# A nanobody against a Planctomycetota HTH cro/C1-type protein

The binder covers a surface of helices and loops on an HTH cro/C1-type domain-containing protein from Planctomycetota, where hydrophobic and charged side chains lie close together. All structures, and all gains or losses in binding, are computed rather than measured.

Target: MTIERNLGEQPLARLLIQLELSPAQLVRASTEQLNHKMVSRATKGRRLTPSVQGKVLRALNAASGREFQLGQLFTYGPPPRAIGE

Starting nanobody: EVQLVESGGGLVQPGGSLRLSCAASGVDLRTGYTGWFRQAPGKGREFVATHREINGVVRTNYADSVKGRFTISRDNAGNSVYLQMNSLRAEDTAVYYCLFETSSPYNPYDINIYWGQGTQVTVSS

Predicted complex (target, then binder):
């Protein structure tokens, strides 16, 4: 039994597919020592610390030019707010 | 049916300029993020520029590699977004894709992303 079965694939994985971005592109966009293992864990449903969640979010926003929120990436993250709040 | 149609690509010499256009139908570009991505041969799609206007306040983002050379703008009347590309370099050679993204305030996981078919930009001597 693995942690991955408990949380399932995270919304981050779908966003990467829709934006046609690879985990490597998030790693390259990061200024905070994000690595490929952290991104892999982020997509696969292992619970991340708030610090690592933040690193992934900032890398995605840098790589995509968007202002995504944690709850749009992770099912266990804070609920996202409406655009313009 | 949402449709995004890019135009304005072509062959240009280094240092030259091009203006890309993206005309949208089936969606109002004012309701979400619009932008441009590009894809060079053998690479993934790379963010170039995004544009959004909320309550009259325009927000744009640019990839570091294009800052100061590229400008994104939106024509609300024509439901179109543009990319003015100046001081073009060989590394700007790619297929350029228009993107539109929206989300629902009541279901933020319901993000929809639409892509155009792309327009080729080739920067070569």
């Amino acid at each position: 039994m693995t942690i991955e079965r408990n949380l399932g694939e995270q919304p981050l994985a779908r966003l990467l597919i829709q934006l046609e971005l690879s985990p490597a592109q998030l790693v390259r966009a990061s200024t905070e020592q994000l690595n490929h293992k952290m991104v892999s864990r982020a997509t696969k449903g292992r619970r991340l610390t708030p610090s690592v969640q933040g690193k992934v979010l900032r890398a995605l926003n840098a790589a995509s030019g968007r202002e995504f929120q944690l709850g749009q990436l992770f099912t266990y993250g804070p609920p996202p707010r409406a655009i313009g709040e | 049916e949402v449709q995004l149609v890019e135009s304005g690509g072509g062959l240009v010499q280094p240092g030259g300029s091009l203006r890309l256009s993206c005309a949208a139908s089936g969606v109002d570009l004012r309701t979400g993020y619009t932008g441009w991505f590009r894809q060079a041969p053998g690479k993934g799609r790379e963010f170039v520029a995004t544009h959004r206007e909320i309550n009259g306040v325009v927000r744009t983002n640019y990839a570091d590699s294009v800052k100061g050379r590229f400008t994104i703008s939106r024509d609300n009347a024509g439901n179109s977004v543009y990319l003015q590309m100046n001081s073009l370099r060989a590394e700007d050679t790619a297929v350029y894709y228009c993107l539109f993204e929206t989300s629902s305030p009541y279901n933020p996981y319901d993000i929809n992303i639409y892509w155009g078919q792309g327009t080729q930009v080739t920067v070569s001597s």

Numbering is sequential along each chain. At the start, the binder's framework lies against target Glu20 and Ala63 to Gly65, CDR1 and CDR2 meet target Arg66, Glu67 and Ile83, and CDR3 reaches target Leu15, Leu19 and Phe68. Each design is made from the template, the best design so far, and compared with it. All swaps are in the binder.

## CDR3 and the Arg66–Glu67 loop

The predicted effect of Leu99→Gly + Tyr109→Phe + Asn112→Lys is reduced binding. In the template, Tyr109 rests on target Gly71, while Leu99 and Asn112 only graze target Leu19 and Gln18. The variant cannot be placed reliably, so contacts do not explain the loss.

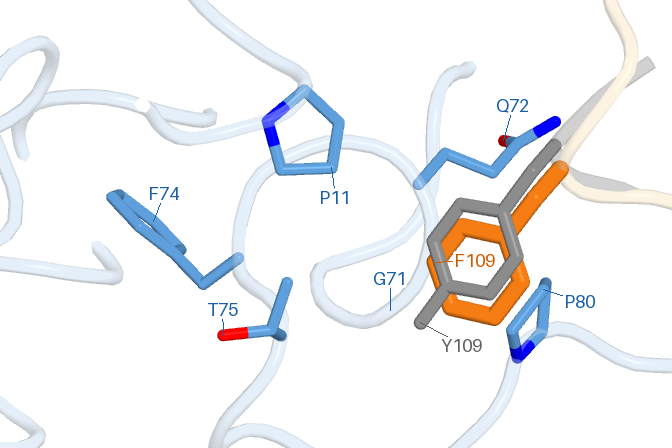
Tyr109→Phe near target Gly71, Gln72 and Pro80, with the old side chain gray, the new one orange and target residues blue. The close-ups each come from a single predicted structure, whose polar contacts are dashed; the text follows the consensus of the predictions, so the two can differ.

Through Tyr33→Gln + Arg59→His, predicted affinity holds about steady. Tyr33's hydrogen bond and Arg59's salt bridge to target Glu67 both disappear, and Gln33 merely brushes target Arg66. Neither bond seems essential here, and the template stays.

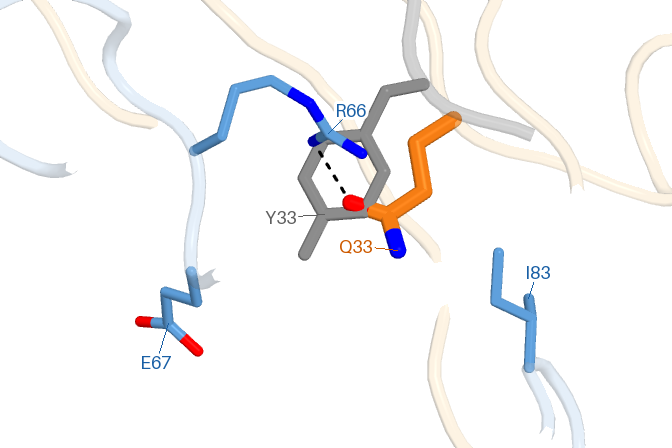
Tyr33→Gln beside target Arg66, Glu67 and Ile83.

The Leu99→Asn + Tyr109→Thr variant is predicted to be a much stronger binder. Asn99 hydrogen-bonds to target Arg66, replacing a marginal touch on Leu19, while Thr109 gives up the contact with target Gly71. An amide oxygen suits arginine's hydrogen-bond donors, which may explain the gain, though neither swap is tested alone. This becomes the template, in which binder Arg52 also pairs with target Glu67.

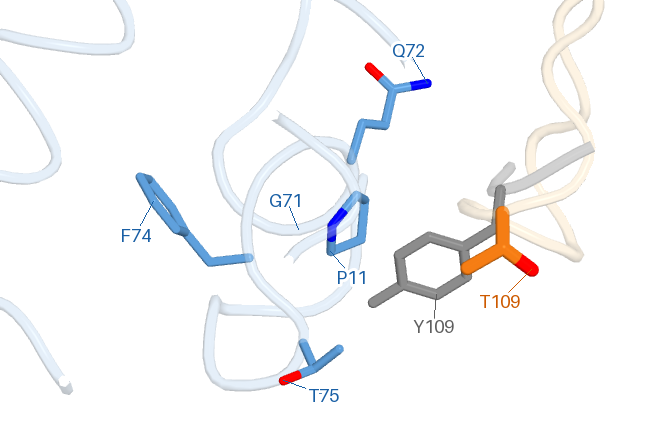
Tyr109→Thr near target Gly71, Gln72 and Thr75.

Think of Tyr33→Ala + Arg52→Glu + Thr102→Val as a large predicted downgrade. No dependable pose emerges. Alanine removes the ring lying on target Arg66 and Glu67, and glutamate probably repels Glu67 where Arg52 attracted it. Thr102 has no lasting contact to lose.

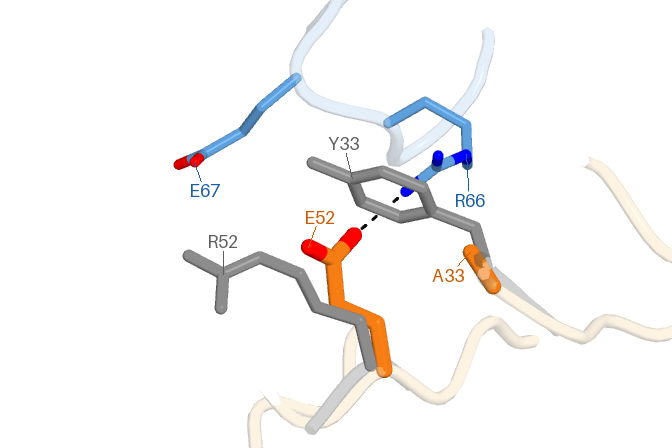
Tyr33→Ala and Arg52→Glu beside target Arg66 and Glu67.

## The backbone at target Gly65

With Thr34→Met + Thr50→Glu, predicted affinity falls sharply, and the binding mode is unresolved. Thr34 only skims target Arg66, but Thr50 fits against Gly65 and hydrogen-bonds to its backbone. A longer, charged side chain may not fit so close an approach.

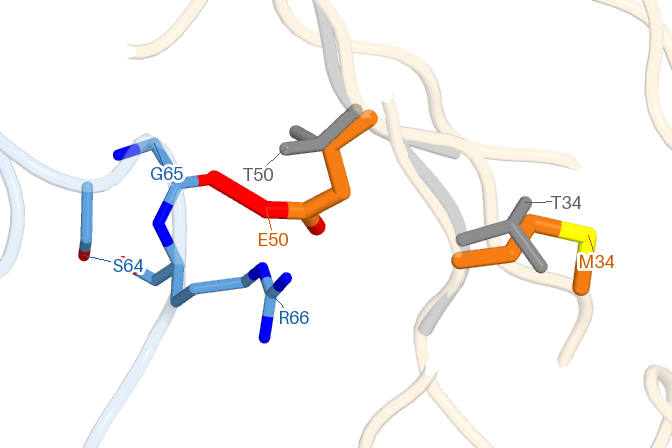
Thr50→Glu and Thr34→Met by target Ser64, Gly65 and Arg66.

In predicted binding, Tyr33→His + Thr50→Pro + Ser103→Asn makes the binder far inferior to the template, with no trustworthy pose. Proline lacks Thr50's hydroxyl and may distort its strand, while histidine shortens the reach toward target Glu67. Ser103 has no stable contact in the template.

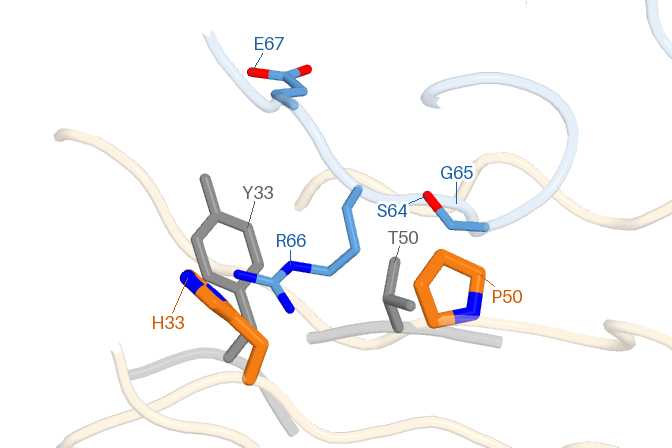
Thr50→Pro and Tyr33→His along target Ser64 to Glu67.

## CDR3 across the target helices

The computed effect of Asn99→Tyr + Ile111→Thr + Ile113→Met is greatly reduced binding, and the pose is uncertain. In the template, Ile111 nestles against target Leu15, Phe68 and Gln72, and Ile113 covers Gln18 and Leu19. Threonine offers less hydrophobic surface, and tyrosine may be too bulky to replace Asn99 beside target Arg66.

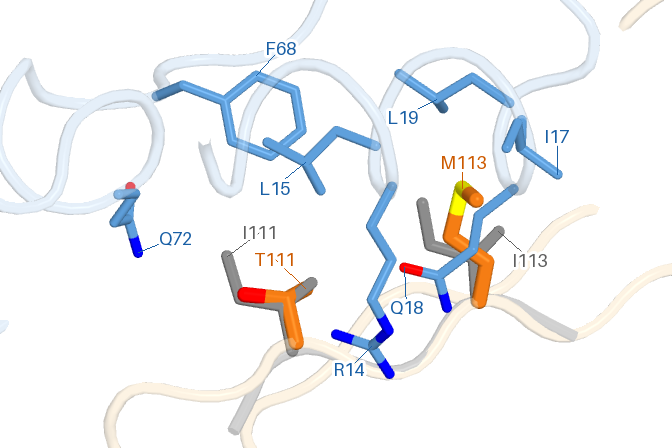
Ile111→Thr and Ile113→Met, laid onto the template's pose, near target Leu15, Gln18, Leu19 and Phe68.

Through Tyr33→Phe + Pro108→Arg, predicted affinity falls. Phe33 leaves target Arg66 and Glu67 for Ile83. Arg108 trades proline's contact with target Pro80 for hydrogen bonds to the Gly71 and Thr75 backbone, and binder Tyr106 settles on target Ala82. The new contacts apparently fail to repay the lost ones, or perhaps the lost rigidity of proline.

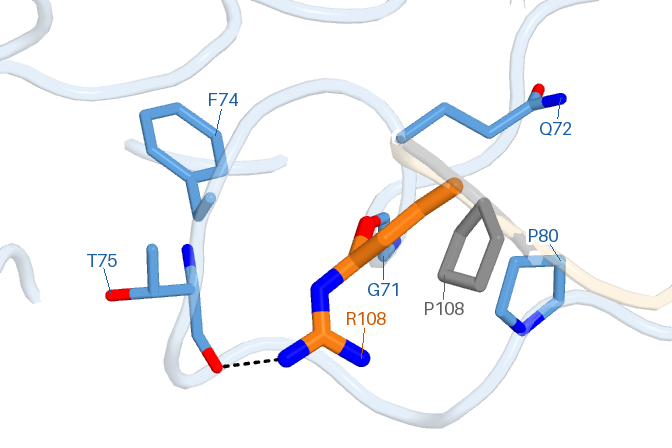
Pro108→Arg among target Gly71, Gln72, Thr75 and Pro80.

The Arg59→Asn + Asn99→Gln + Asn112→His variant is a much weaker binder in the prediction. Position 59 loses its salt bridge to target Glu67, position 99 its hydrogen bond to Arg66, and position 112 its hydrogen bond to Arg14. Binder Tyr33 also lets go of Glu67, and new CDR3 contacts with target Gln18 and Gln72 do not compensate. Glutamine retains the amide, so length probably matters at position 99.

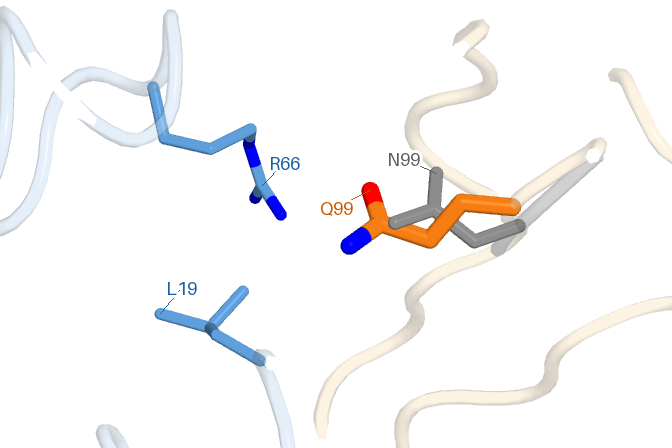
Asn99→Gln near target Leu19 and Arg66.

Think of Arg52→Lys + Ile111→Gln + Asn112→Tyr as a steep downgrade to modelled binding. No reliable complex is obtained. Lysine keeps the charge facing target Glu67, but glutamine brings a polar group to Leu15 and Phe68, and tyrosine removes the amide at position 112, which bonds to target Arg14 in the template. Any of these could contribute.

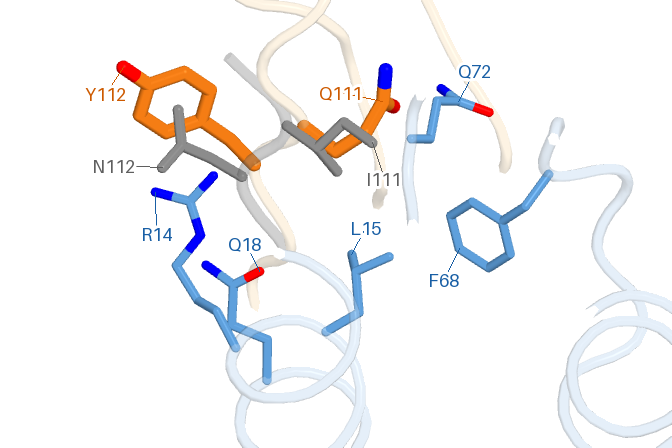
Ile111→Gln and Asn112→Tyr near target Arg14, Leu15, Phe68 and Gln72.

With Arg52→Asn + Pro108→Gln, expected affinity drops a long way. Neutral Asn52 scarcely reaches target Glu67, so that salt bridge is gone. Like arginine before it, Gln108 abandons target Pro80 for the Gly71 backbone, and binder Tyr106 again meets target Ala82. The lost charge pair may be why this decline is the larger.

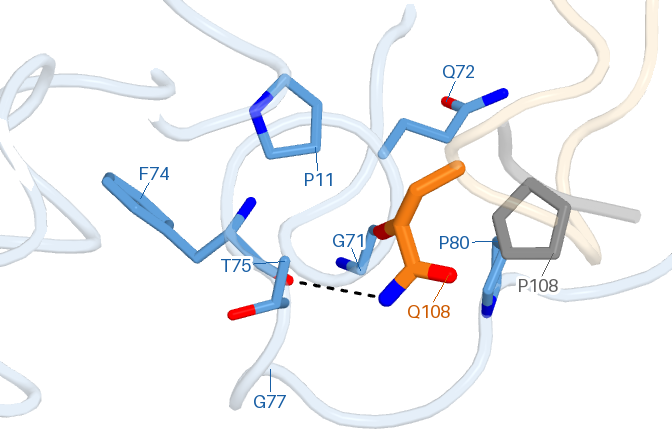
Pro108→Gln near target Gly71, Thr75 and Pro80.

## The target's C-terminal tail and its surroundings

In computed binding, Ile54→Tyr + Asn99→Ser leaves the binder inferior to the template. Ser99 preserves the hydrogen bond to target Arg66, while position 54 shifts from target Ile83 to Gly84. The contacts do not show which swap is responsible.

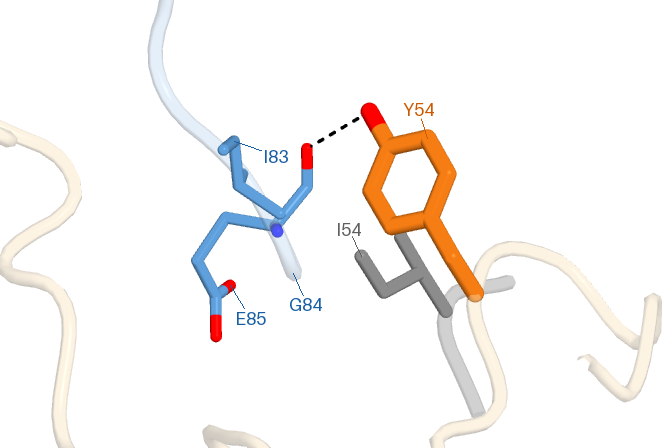
Ile54→Tyr beside target Ile83, Gly84 and Glu85.

The predicted effect of Ile54→Lys + Ile113→Leu is a large reduction in binding. Lys54 loses the hold on target Ile83 and finds no steady partner, whereas Leu113 still covers target Gln18 and Leu19. This points to the lysine, although leucine's different branching could also matter.

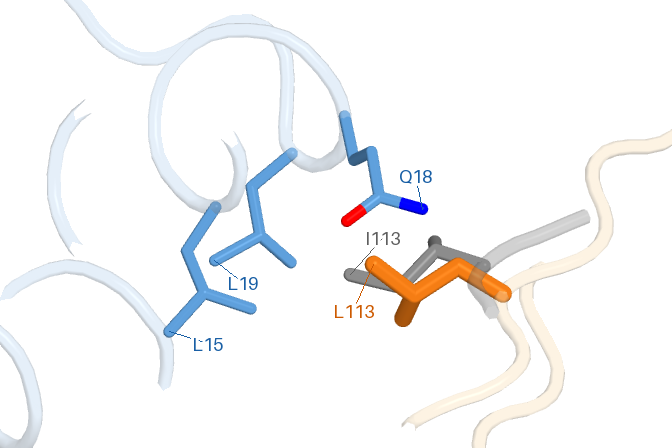
Ile113→Leu against target Leu15, Gln18 and Leu19.

Through Ile54→Leu + Arg59→Asn + Asn99→Trp, modelled affinity falls steeply, leaving no credible pose. Leucine is a modest change beside target Ile83, but Asn59 cannot form a salt bridge with target Glu67, and tryptophan probably crowds the space by Arg66.

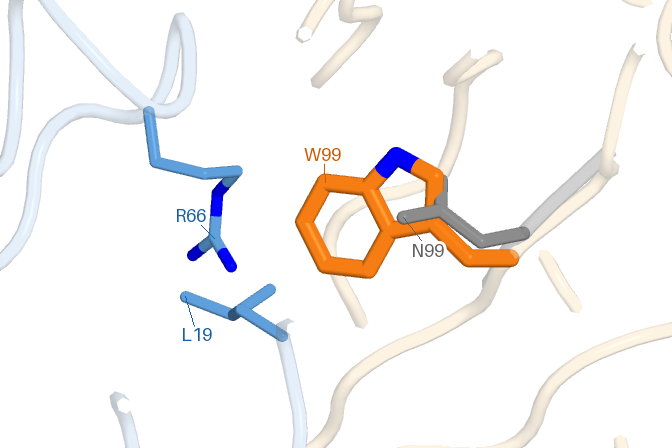
Asn99→Trp near target Leu19 and Arg66.

The Tyr33→Phe + Ile54→Thr + Pro105→Leu variant is predicted to be a stronger binder. Phe33 loses the hydrogen bond to target Glu67 but spans Arg66, Glu67 and Ile83, and Thr54 moves from target Ile83 to Gly84. Where Pro105 only skirted the tail, Leu105 lies on Ile83 and forms backbone hydrogen bonds with Ile83 and Gly84. Binder Ser104 also pairs with the Ile83 backbone. Replacing proline frees a backbone NH, which plausibly permits this pairing, though no swap is isolated. This becomes the template.

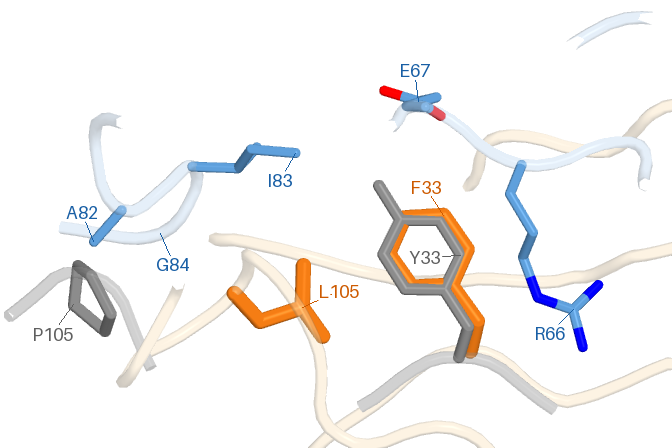
Tyr33→Phe and Pro105→Leu near target Arg66, Glu67, Ile83 and Gly84.

Think of Phe33→Ile + Tyr106→Phe + Ile111→Asn as a major predicted downgrade. Ile33 retains only target Arg66, and position 106 exchanges a faint touch on target Ala82 for one on Gln72. Asn111 makes a backbone hydrogen bond to target Arg14 but leaves Leu15, Phe68 and Gln72. Binder Thr54 and Ser104 also release the tail. Lost hydrophobic packing is a likely cause.

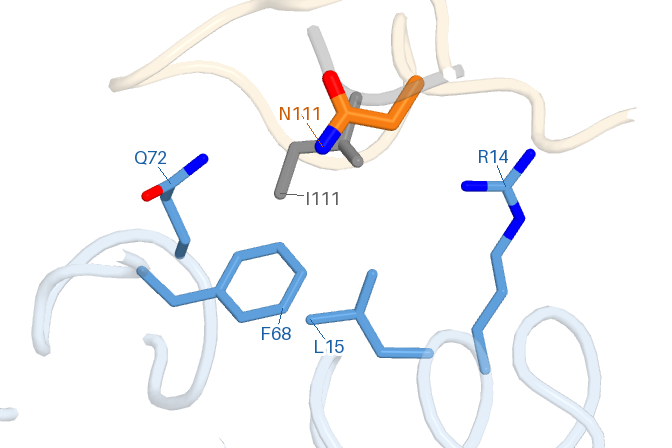
Ile111→Asn near target Arg14, Leu15, Phe68 and Gln72.

## The whole interface

The best design carries Tyr33→Phe + Ile54→Thr + Leu99→Asn + Pro105→Leu + Tyr109→Thr. It is predicted to bind far better than the starting nanobody, with moderate confidence in the modelled interface.

Final nanobody: EVQLVESGGGLVQPGGSLRLSCAASGVDLRTGFTGWFRQAPGKGREFVATHRETNGVVRTNYADSVKGRFTISRDNAGNSVYLQMNSLRAEDTAVYYCNFETSSLYNPTDINIYWGQGTQVTVSS

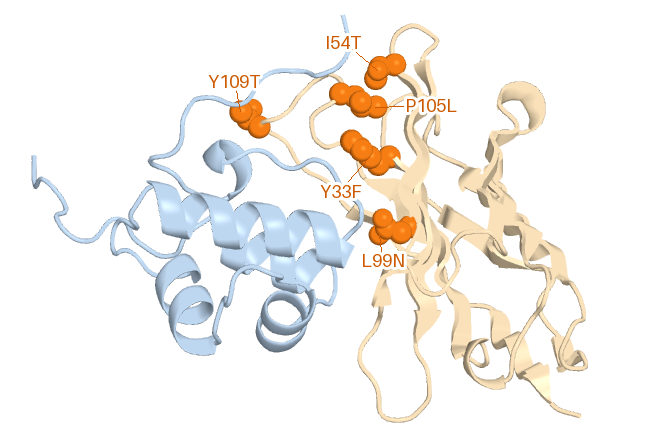
The final complex, with the target pale blue, the binder pale orange and side chains that differ from the start as orange spheres.

The predictions favor complementary partners for the target's central loop: binder Asn99 and Glu101 for Arg66, Arg52 and Arg59 for Glu67, and compact Thr50 for the Gly65 backbone. Around this loop they favor nonpolar cover, with binder Phe33 reaching target Ile83, Ile111 on Leu15 and Phe68, Ile113 on Leu19, and Pro108 on Pro80. The target's tail appears to suit backbone pairing with binder Ser104 and Leu105. Framework Phe37, Arg45, Phe47 and Trp115 complete the interface but are never varied.

Because every design combines swaps, the cautions are inferences. The predictions argue against bulk at binder position 99, polar side chains at 111, glutamate or proline at 50, lysine at 54, and giving up Arg52 or Pro108.